# Side-chain replacements in a minibinder against a bacterial thioredoxin-like protein

The target, a putative thioredoxin or thiol-disulfide isomerase from bacteria: MQAIKSNESFKSVINSDTPVIVKFEAGWCPDCRAMDMWIDPIVEQYNGYQWYTVNRDELEDVVVENEVMGIPSLLVFKNGDKIAHLHSANAKSPEQVESFLAETFK

The starting design, a minibinder of 70 residues: GLLTEEEAEAIIHAVQNAAWYAFAKLRKALRALNGGEPDPEAERRFEAVKRAVMRELERELRRILRPLLQ

Predicted starting complex, target first:
């Protein structure tokens, strides 16, 4: 997964006419580390889409503007718009993430 | 006990996430009052206050929750 390091890069990335998946996280976050232990097979299953990460502590304006109220969260963007949002409370298992992505891309 | 350790950690993390988000919104508002320009001194003071509050929040939450653990 590629890390987005600036507000400008974030705006460029989300303007894609194909959906992009953005994981919001932080290195200190235990739930984020737990997700990292099982997310890779899911990323491979959806490798037809581009996956990015945003560090919550580095891109605070992006976090606030997109209403990312907890981490880890998965957001999907297309043509500059947020088209799907998986809040961290619902991102606790592989099954929850798989269901979210299946619903988003059906 | 009324709580498992996992339940207590989930409560702590939920409160920490909410507090973090509130601080992020506050920083944005403070920058808007300064014409959208970050002032390095004000930013350092804000970060110091945020860090102190977040540390104290965790410490007090763990103190409150400890007697409830199984």
């Amino acid at each position: 997964m590629q890390a987005i390091k600036s507000n400008e890069s974030f705006k460029s990335v989300i303007n894609s006419d194909t959906p992009v998946i953005v994981k919001f996280e932080a290195g200190w976050c235990p739930d984020c580390r737990a997700m990292d232990m099982w997310i890779d097979p899911i990323v491979e299953q959806y490798n037809g889409y581009q996956w990015y990460t945003v560090n919550r502590d580095e891109l605070e304006d992006v976090v606030v503007e997109n209403e990312v109220m907890g981490i880890p969260s998965l957001l999907v963007f297309k043509n500059g718009d947020k088209i799907a949002h998986l809040h961290s409370a619902n991102a606790k298992s592989p099954e929850q993430v798989e269901s979210f992505l299946a619903e988003t891309f059906k | 006990g009324l709580l498992t350790e996992e339940e207590a950690e989930a409560i702590i993390h939920a409160v920490q996430n909410a507090a973090w988000y509130a601080f992020a919104k506050l920083r944005k508002a403070l920058r808007a009052l300064n014409g959208g320009e970050p002032d390095p001194e004000a930013e350092r003071r804000f970060e110091a206050v945020k860090r102190a509050v977040m540390r104290e929040l965790e410490r007090e939450l763990r103190r409150i929750l400890r007697p409830l653990l199984q």

The site on the target combined an acidic stretch (Asp57, Glu60, Asp61 and Glu65) with the nonpolar side chains of Val63 and Val64 and a loop running from Glu67 to Ile71. Target residues Pro30, Asp31, Arg56, Ser88, Ala89 and Lys92 lay nearby.

The starting binder met this surface mainly through its first helix. Its His13 rested on target Pro30, and its Asn17 hydrogen-bonded to target Arg56. The binder's Trp20 and Tyr21 covered the middle of the site, and its Lys25 lay against target Val64. Salt bridges joined binder Lys28 to target Glu65, and binder Arg27 and Lys50, the latter on the second helix, to target Glu60.

All structures and binding outcomes described here were predicted by computer, and none was measured.

## Candidate 1: W20Y and A24F

Together, W20Y and A24F were predicted to destabilize the complex relative to the starting design. Binder Trp20 had lain against target Arg56, Glu60 and Val63 while hydrogen-bonding to Asp57, whereas binder Ala24 had only grazed target Glu60 and Val64. The candidate could not be placed reliably on the target. Loss of the indole and crowding by the new phenyl ring were both possible causes, and the starting design was retained.

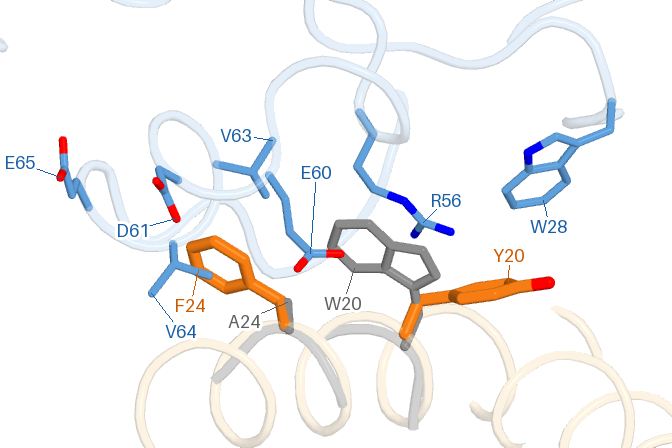
W20Y and A24F laid onto the earlier design's pose, with old side chains in gray, new ones in orange and target residues, including Arg56, Glu60 and Val64, in blue. Here and below, any dashes link polar atoms that lie close in one sampled model; the description keeps to bonds found in a majority of the models.

## Candidate 2: H13N and W20K

A large destabilization was predicted for H13N with W20K. The pair removed the binder's imidazole from target Pro30 and its indole from the surface around target Arg56, and no dependable binding geometry emerged. Lysine lacks a broad, flat face and might have been repelled by that arginine, although its effect could not be separated from that of H13N.

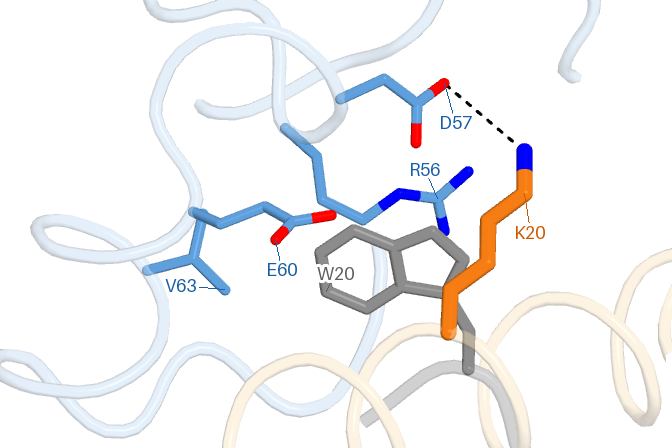
W20K beside target Arg56, Asp57, Glu60 and Val63.

## Candidate 3: W20Y and K28R

Combining W20Y with K28R was predicted to stabilize the complex, and this became the best design so far. Binder Tyr20 lay against target Trp28 and Arg56, without the former hydrogen bond to Asp57. Binder Arg28 kept the lysine's salt bridge to target Glu65, added one to Asp61 and settled against Val64 and Glu65. A guanidinium group can span neighbouring carboxylates, which may have outweighed the contacts given up at position 20, but neither replacement was tested alone.

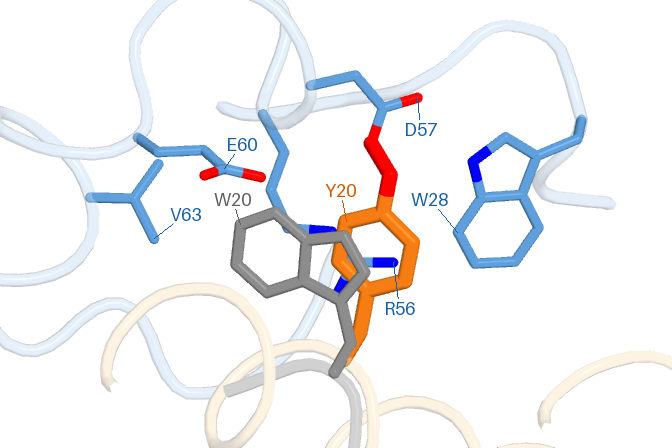
W20Y with target Trp28, Arg56, Asp57, Glu60 and Val63.

## Candidate 4: A24L

The single replacement A24L was predicted to destabilize the complex greatly. In the best design so far, the methyl group of binder Ala24 sat against target Glu60; with leucine, no reliable arrangement of the two proteins was found. The helix probably passed too close to the target here to admit a larger side chain.

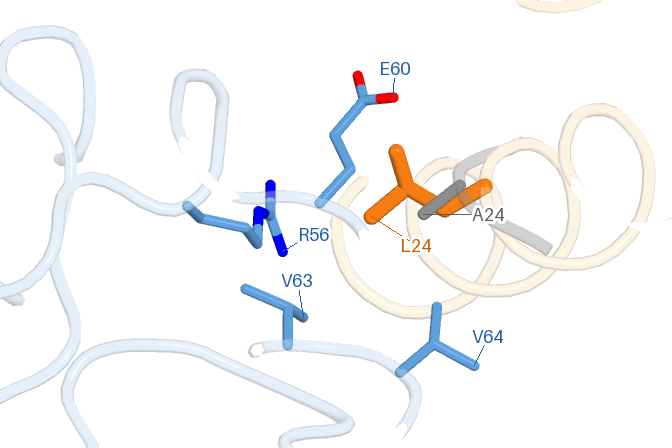
A24L facing target Arg56, Glu60, Val63 and Val64.

## Candidate 5: N17S and Y20H

With N17S and Y20H, the predicted complex was far less stable. Binder Asn17 had hydrogen-bonded to target Arg56 and touched Gly70, while binder Tyr20 had leaned on target Trp28 and Arg56. Both new side chains were smaller and may have fallen short of these partners, but the candidate's placement was too uncertain to show this.

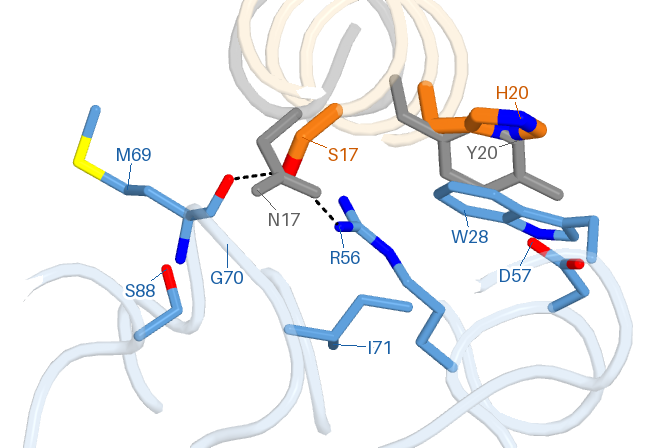
N17S and Y20H among target residues including Trp28, Arg56 and Gly70.

## Candidate 6: A24Y

Introducing A24Y strongly destabilized the modelled complex. A bulky phenol took the place of the binder methyl group next to target Glu60, and the binder no longer had a well-defined position. An aromatic and an aliphatic residue had now fared alike here, which pointed to size as the likely constraint.

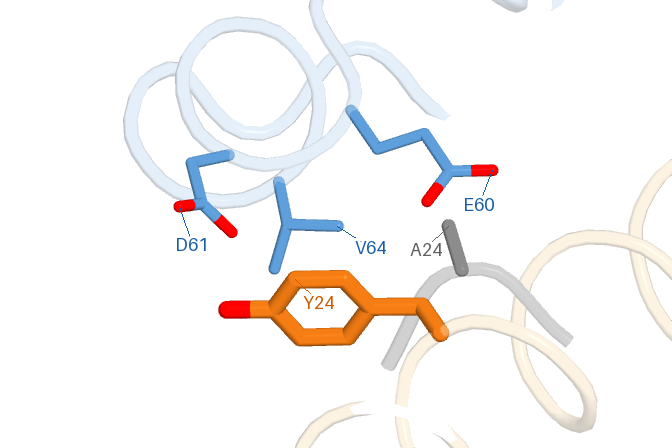
A24Y opposite target Glu60, Asp61 and Val64.

## Candidate 7: Y21F and R27E

The pair Y21F and R27E was predicted to destabilize the complex severely. Binder Tyr21 had covered target Val63, Glu67, Val68 and Met69, and binder Arg27 had formed a salt bridge with target Glu60. No trustworthy structure was obtained for the candidate. Reversing the charge beside Glu60 plausibly turned attraction into repulsion, though the missing tyrosine hydroxyl may also have mattered.

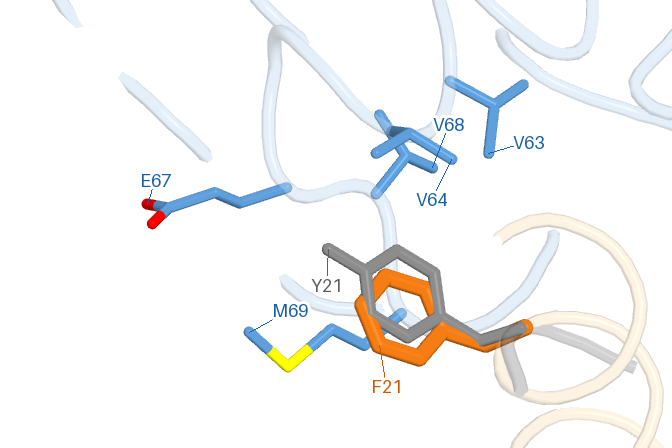
Y21F laid onto the earlier design's pose, near target Val63, Val64, Glu67, Val68 and Met69.

## Candidate 8: Y21V and A24K

Predicted stability fell sharply with Y21V and A24K. Valine offered much less surface than binder Tyr21 had spread over the target loop around Met69, and lysine put a long chain where binder Ala24 had met target Glu60. Any attraction to that glutamate was apparently insufficient to rescue the pair, for which no convincing binding mode appeared.

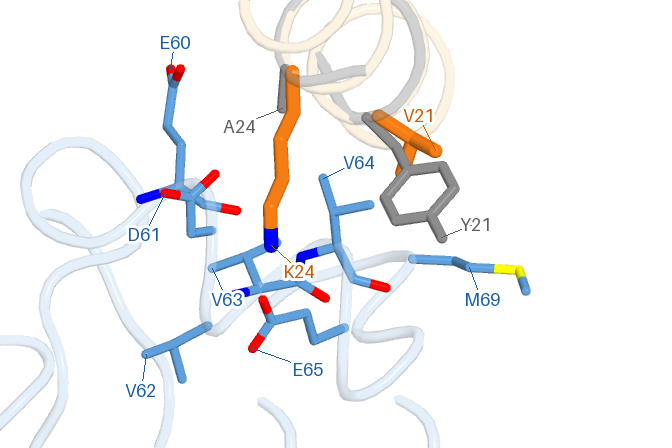
Y21V and A24K with target Glu60 through Glu65 and Met69.

## Candidate 9: A14E

On its own, A14E was predicted to stabilize the complex, and it was carried forward with Tyr20 and Arg28. Neither alanine nor glutamate at binder position 14 made a persistent contact with the target, so the contacts did not explain the gain.

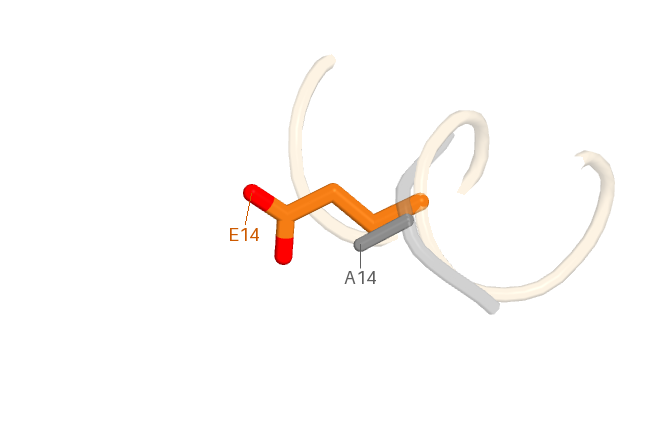
A14E on the binder, with no target residue close enough to be drawn.

## Candidate 10: Y20W and K25V

A large stabilization was predicted for Y20W with K25V, making this the best design so far. Binder Tyr20 had been resting only on target Arg56, whereas tryptophan also reached Glu60 and Val63 and hydrogen-bonded to Asp57. Binder Val25, like the lysine before it, touched target Val64, now matching one nonpolar side chain with another.

Elsewhere, binder His13 gained contact with target Asp31, and binder Glu14 formed a hydrogen bond to target Ser88 while approaching the like charge of Asp31. The two replacements may have seated the whole helix better, but their shares of the gain were not resolved.

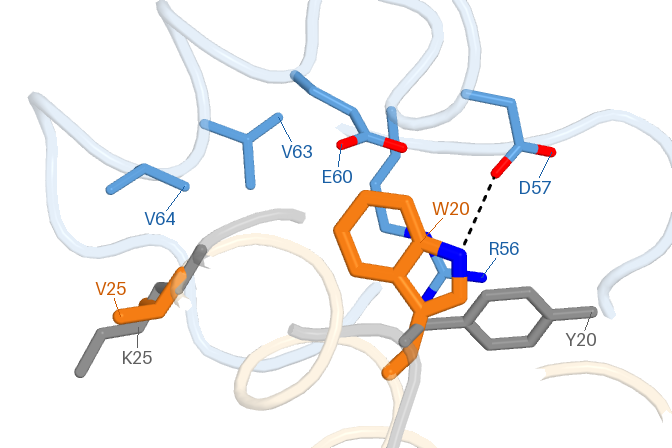
Y20W and K25V against target Arg56, Asp57, Glu60, Val63 and Val64.

## Candidate 11: E14K and W20F

The replacements E14K and W20F were predicted to destabilize the complex greatly. In the best design so far, binder Glu14 lay against target Ser88, Ala89 and Lys92, forming a salt bridge with the lysine; Lys14 found no lasting partner. Binder Phe20, which has no side-chain hydrogen-bond donor, retained only the contact with target Arg56. Binder His13 also lost its hold on target Asp31, and binder Asn17 its hydrogen bond to the backbone of target Ile71, suggesting that the disturbance spread along the helix.

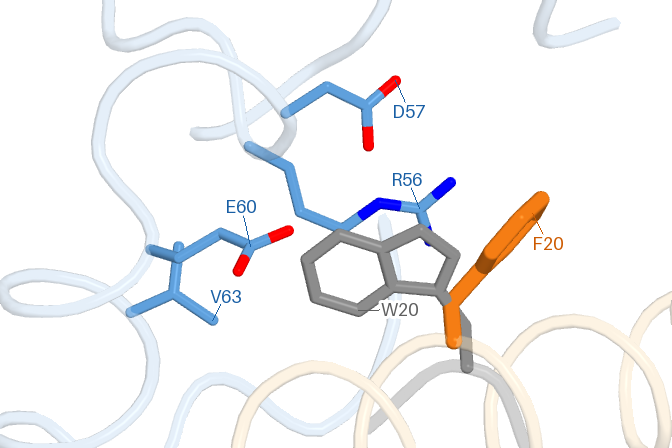
W20F near target Arg56, Asp57, Glu60 and Val63.

## Candidate 12: E14D and Y21W

Making E14D and Y21W together left the modelled complex much less stable. Binder Asp14 kept the salt bridge to target Lys92 and stayed near the like charge of Asp31, but lost the hydrogen bond to Ser88 and the glutamate's packing. Binder Trp21 covered the same residues as tyrosine without its hydrogen bond to the backbone of target Val64. Contacts from binder Asn17 to target Ser88 and from binder Val25 to target Val64 also disappeared. Preserving charge and aromatic character was apparently not enough when reach and shape changed.

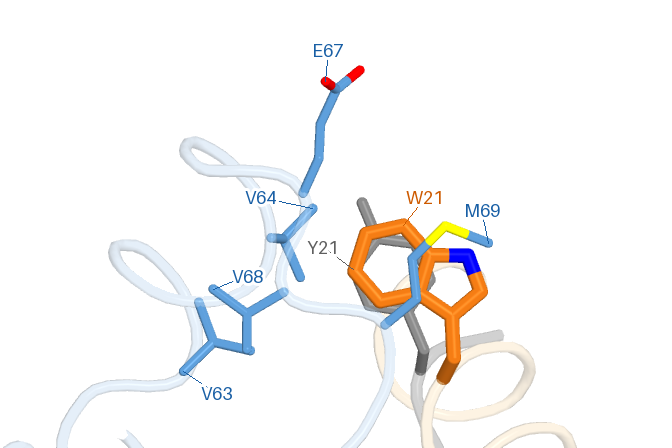
Y21W alongside target Val63, Val64, Glu67, Val68 and Met69.

## Candidate 13: Y21V and V25N

For Y21V with V25N, the prediction was a large destabilization. Binder Tyr21 and Val25 had both touched target Val64, with the tyrosine extending over the adjoining loop. Shrinking one and making the other polar probably left this patch poorly covered, although the candidate could not be positioned with any certainty.

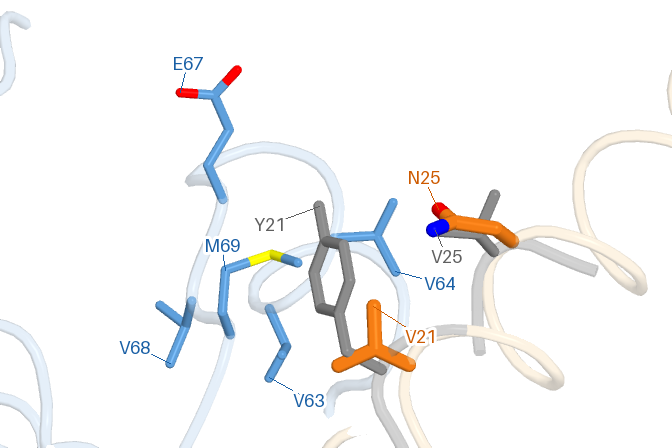
Y21V and V25N with target Val63, Val64 and Glu67 through Met69.

## Candidate 14: A24R and R28N

Pairing A24R with R28N was predicted to destabilize the complex severely. Binder Ala24 had only brushed the target, while binder Arg28 had bridged target Asp61 and Glu65. The pair preserved net charge but yielded no credible bound structure, suggesting that an arginine helped only where it had room to reach the acidic residues.

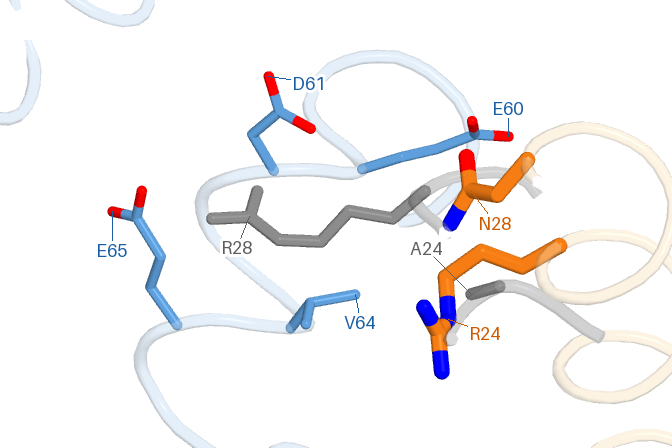
A24R and R28N facing target Glu60, Asp61, Val64 and Glu65.

## Candidate 15: N17H

By itself, N17H caused a steep drop in the predicted stability of the complex. Binder His17 preserved the contact with target Gly70 and the hydrogen bond to the Ile71 backbone, and also leaned on Ile71. However, the asparagine's hydrogen bonds to target Arg56 and Ser88 were gone, and binder Glu14 no longer packed against target Lys92. The compact amide, both donor and acceptor, seemed to fit a polar network that the ring could only partly satisfy.

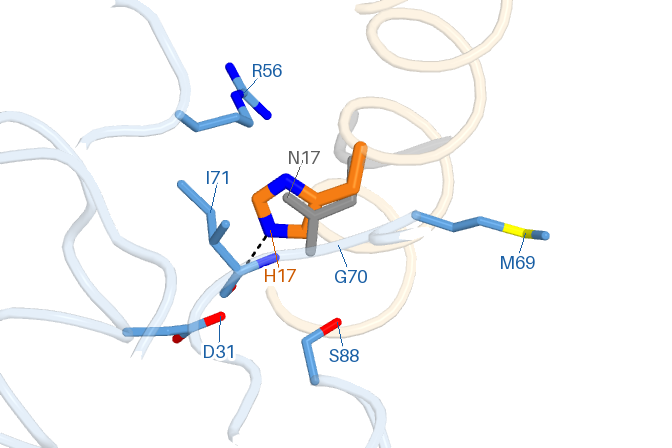
N17H among target residues including Arg56, Gly70, Ile71 and Ser88.

## Candidate 16: R28N

The lone replacement R28N was predicted to destabilize the complex strongly. Binder Asn28 hydrogen-bonded to target Asp61, but gave up the arginine's salt bridges to Asp61 and Glu65 and its packing against Val64 and Glu65. This acidic patch therefore appeared to favor a long, positively charged side chain.

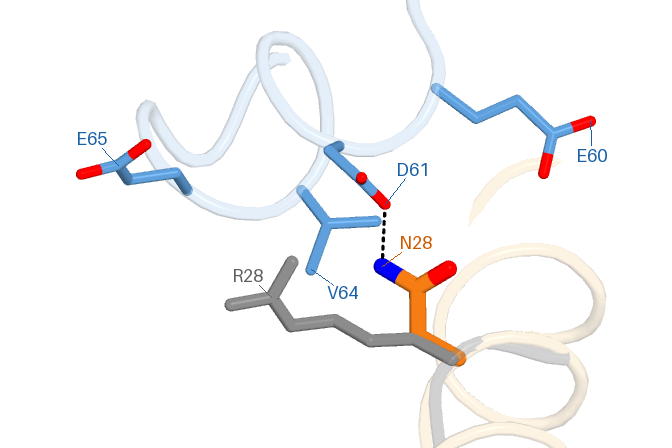
R28N beside target Glu60, Asp61, Val64 and Glu65.

## Candidate 17: N17L and V25I

A far less stable complex was predicted with N17L and V25I, and neither was kept. Leucine could not supply the hydrogen bonds that binder Asn17 had made to target Arg56, Ser88 and Ile71, while isoleucine added bulk beside target Val64. The lost amide was a plausible cause, given the result for N17H, but the binding geometry was unresolved and V25I was never tested alone.

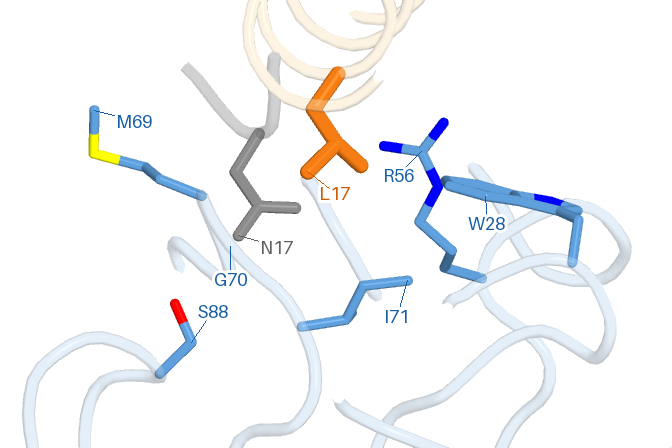
N17L surrounded by target residues including Arg56, Gly70, Ile71 and Ser88.

## The best design overall

Candidate 10 was the best of the series, with a complex predicted to be far more stable than that of the starting design. It differed from the start by A14E, K25V and K28R, position 20 having returned to tryptophan, and its interface was modelled with confidence.

Its sequence: GLLTEEEAEAIIHEVQNAAWYAFAVLRRALRALNGGEPDPEAERRFEAVKRAVMRELERELRRILRPLLQ

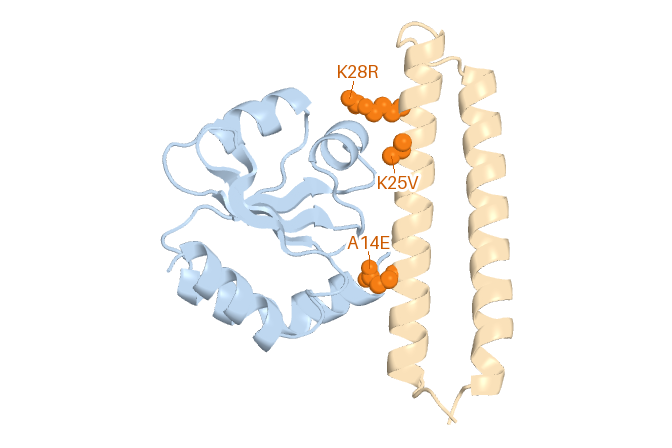
The whole final complex, with the target in pale blue, the binder in pale orange and the side chains changed by A14E, K25V and K28R as orange spheres.

## What the target wanted from a binder

The predictions favored an interface carried by one helix, centred on binder Asn17, Trp20 and Tyr21. Position 17 suited a small amide able to link target Arg56, Ser88 and the Ile71 backbone. Positions 20 and 21 suited aromatic rings that also donated hydrogen bonds, to target Asp57 and the Val64 backbone respectively, although these positions were varied only alongside others and tyrosine was workable at 20.

Around this centre, the favored binder placed His13 on target Pro30 and Asp31, Glu14 by target Ser88 and Lys92, and a compact nonpolar Val25 on target Val64. Its Arg27 and Arg28 supplied long, positive side chains for target Glu60, Asp61 and Glu65.

The clearest things to avoid, each predicted from single replacements in the binder, were bulk in place of Ala24, histidine in place of Asn17 and a short, neutral residue in place of Arg28. Paired replacements also argued, less directly, against reversing the charge at 14 or 27 and against removing the aromatic rings at 20 and 21.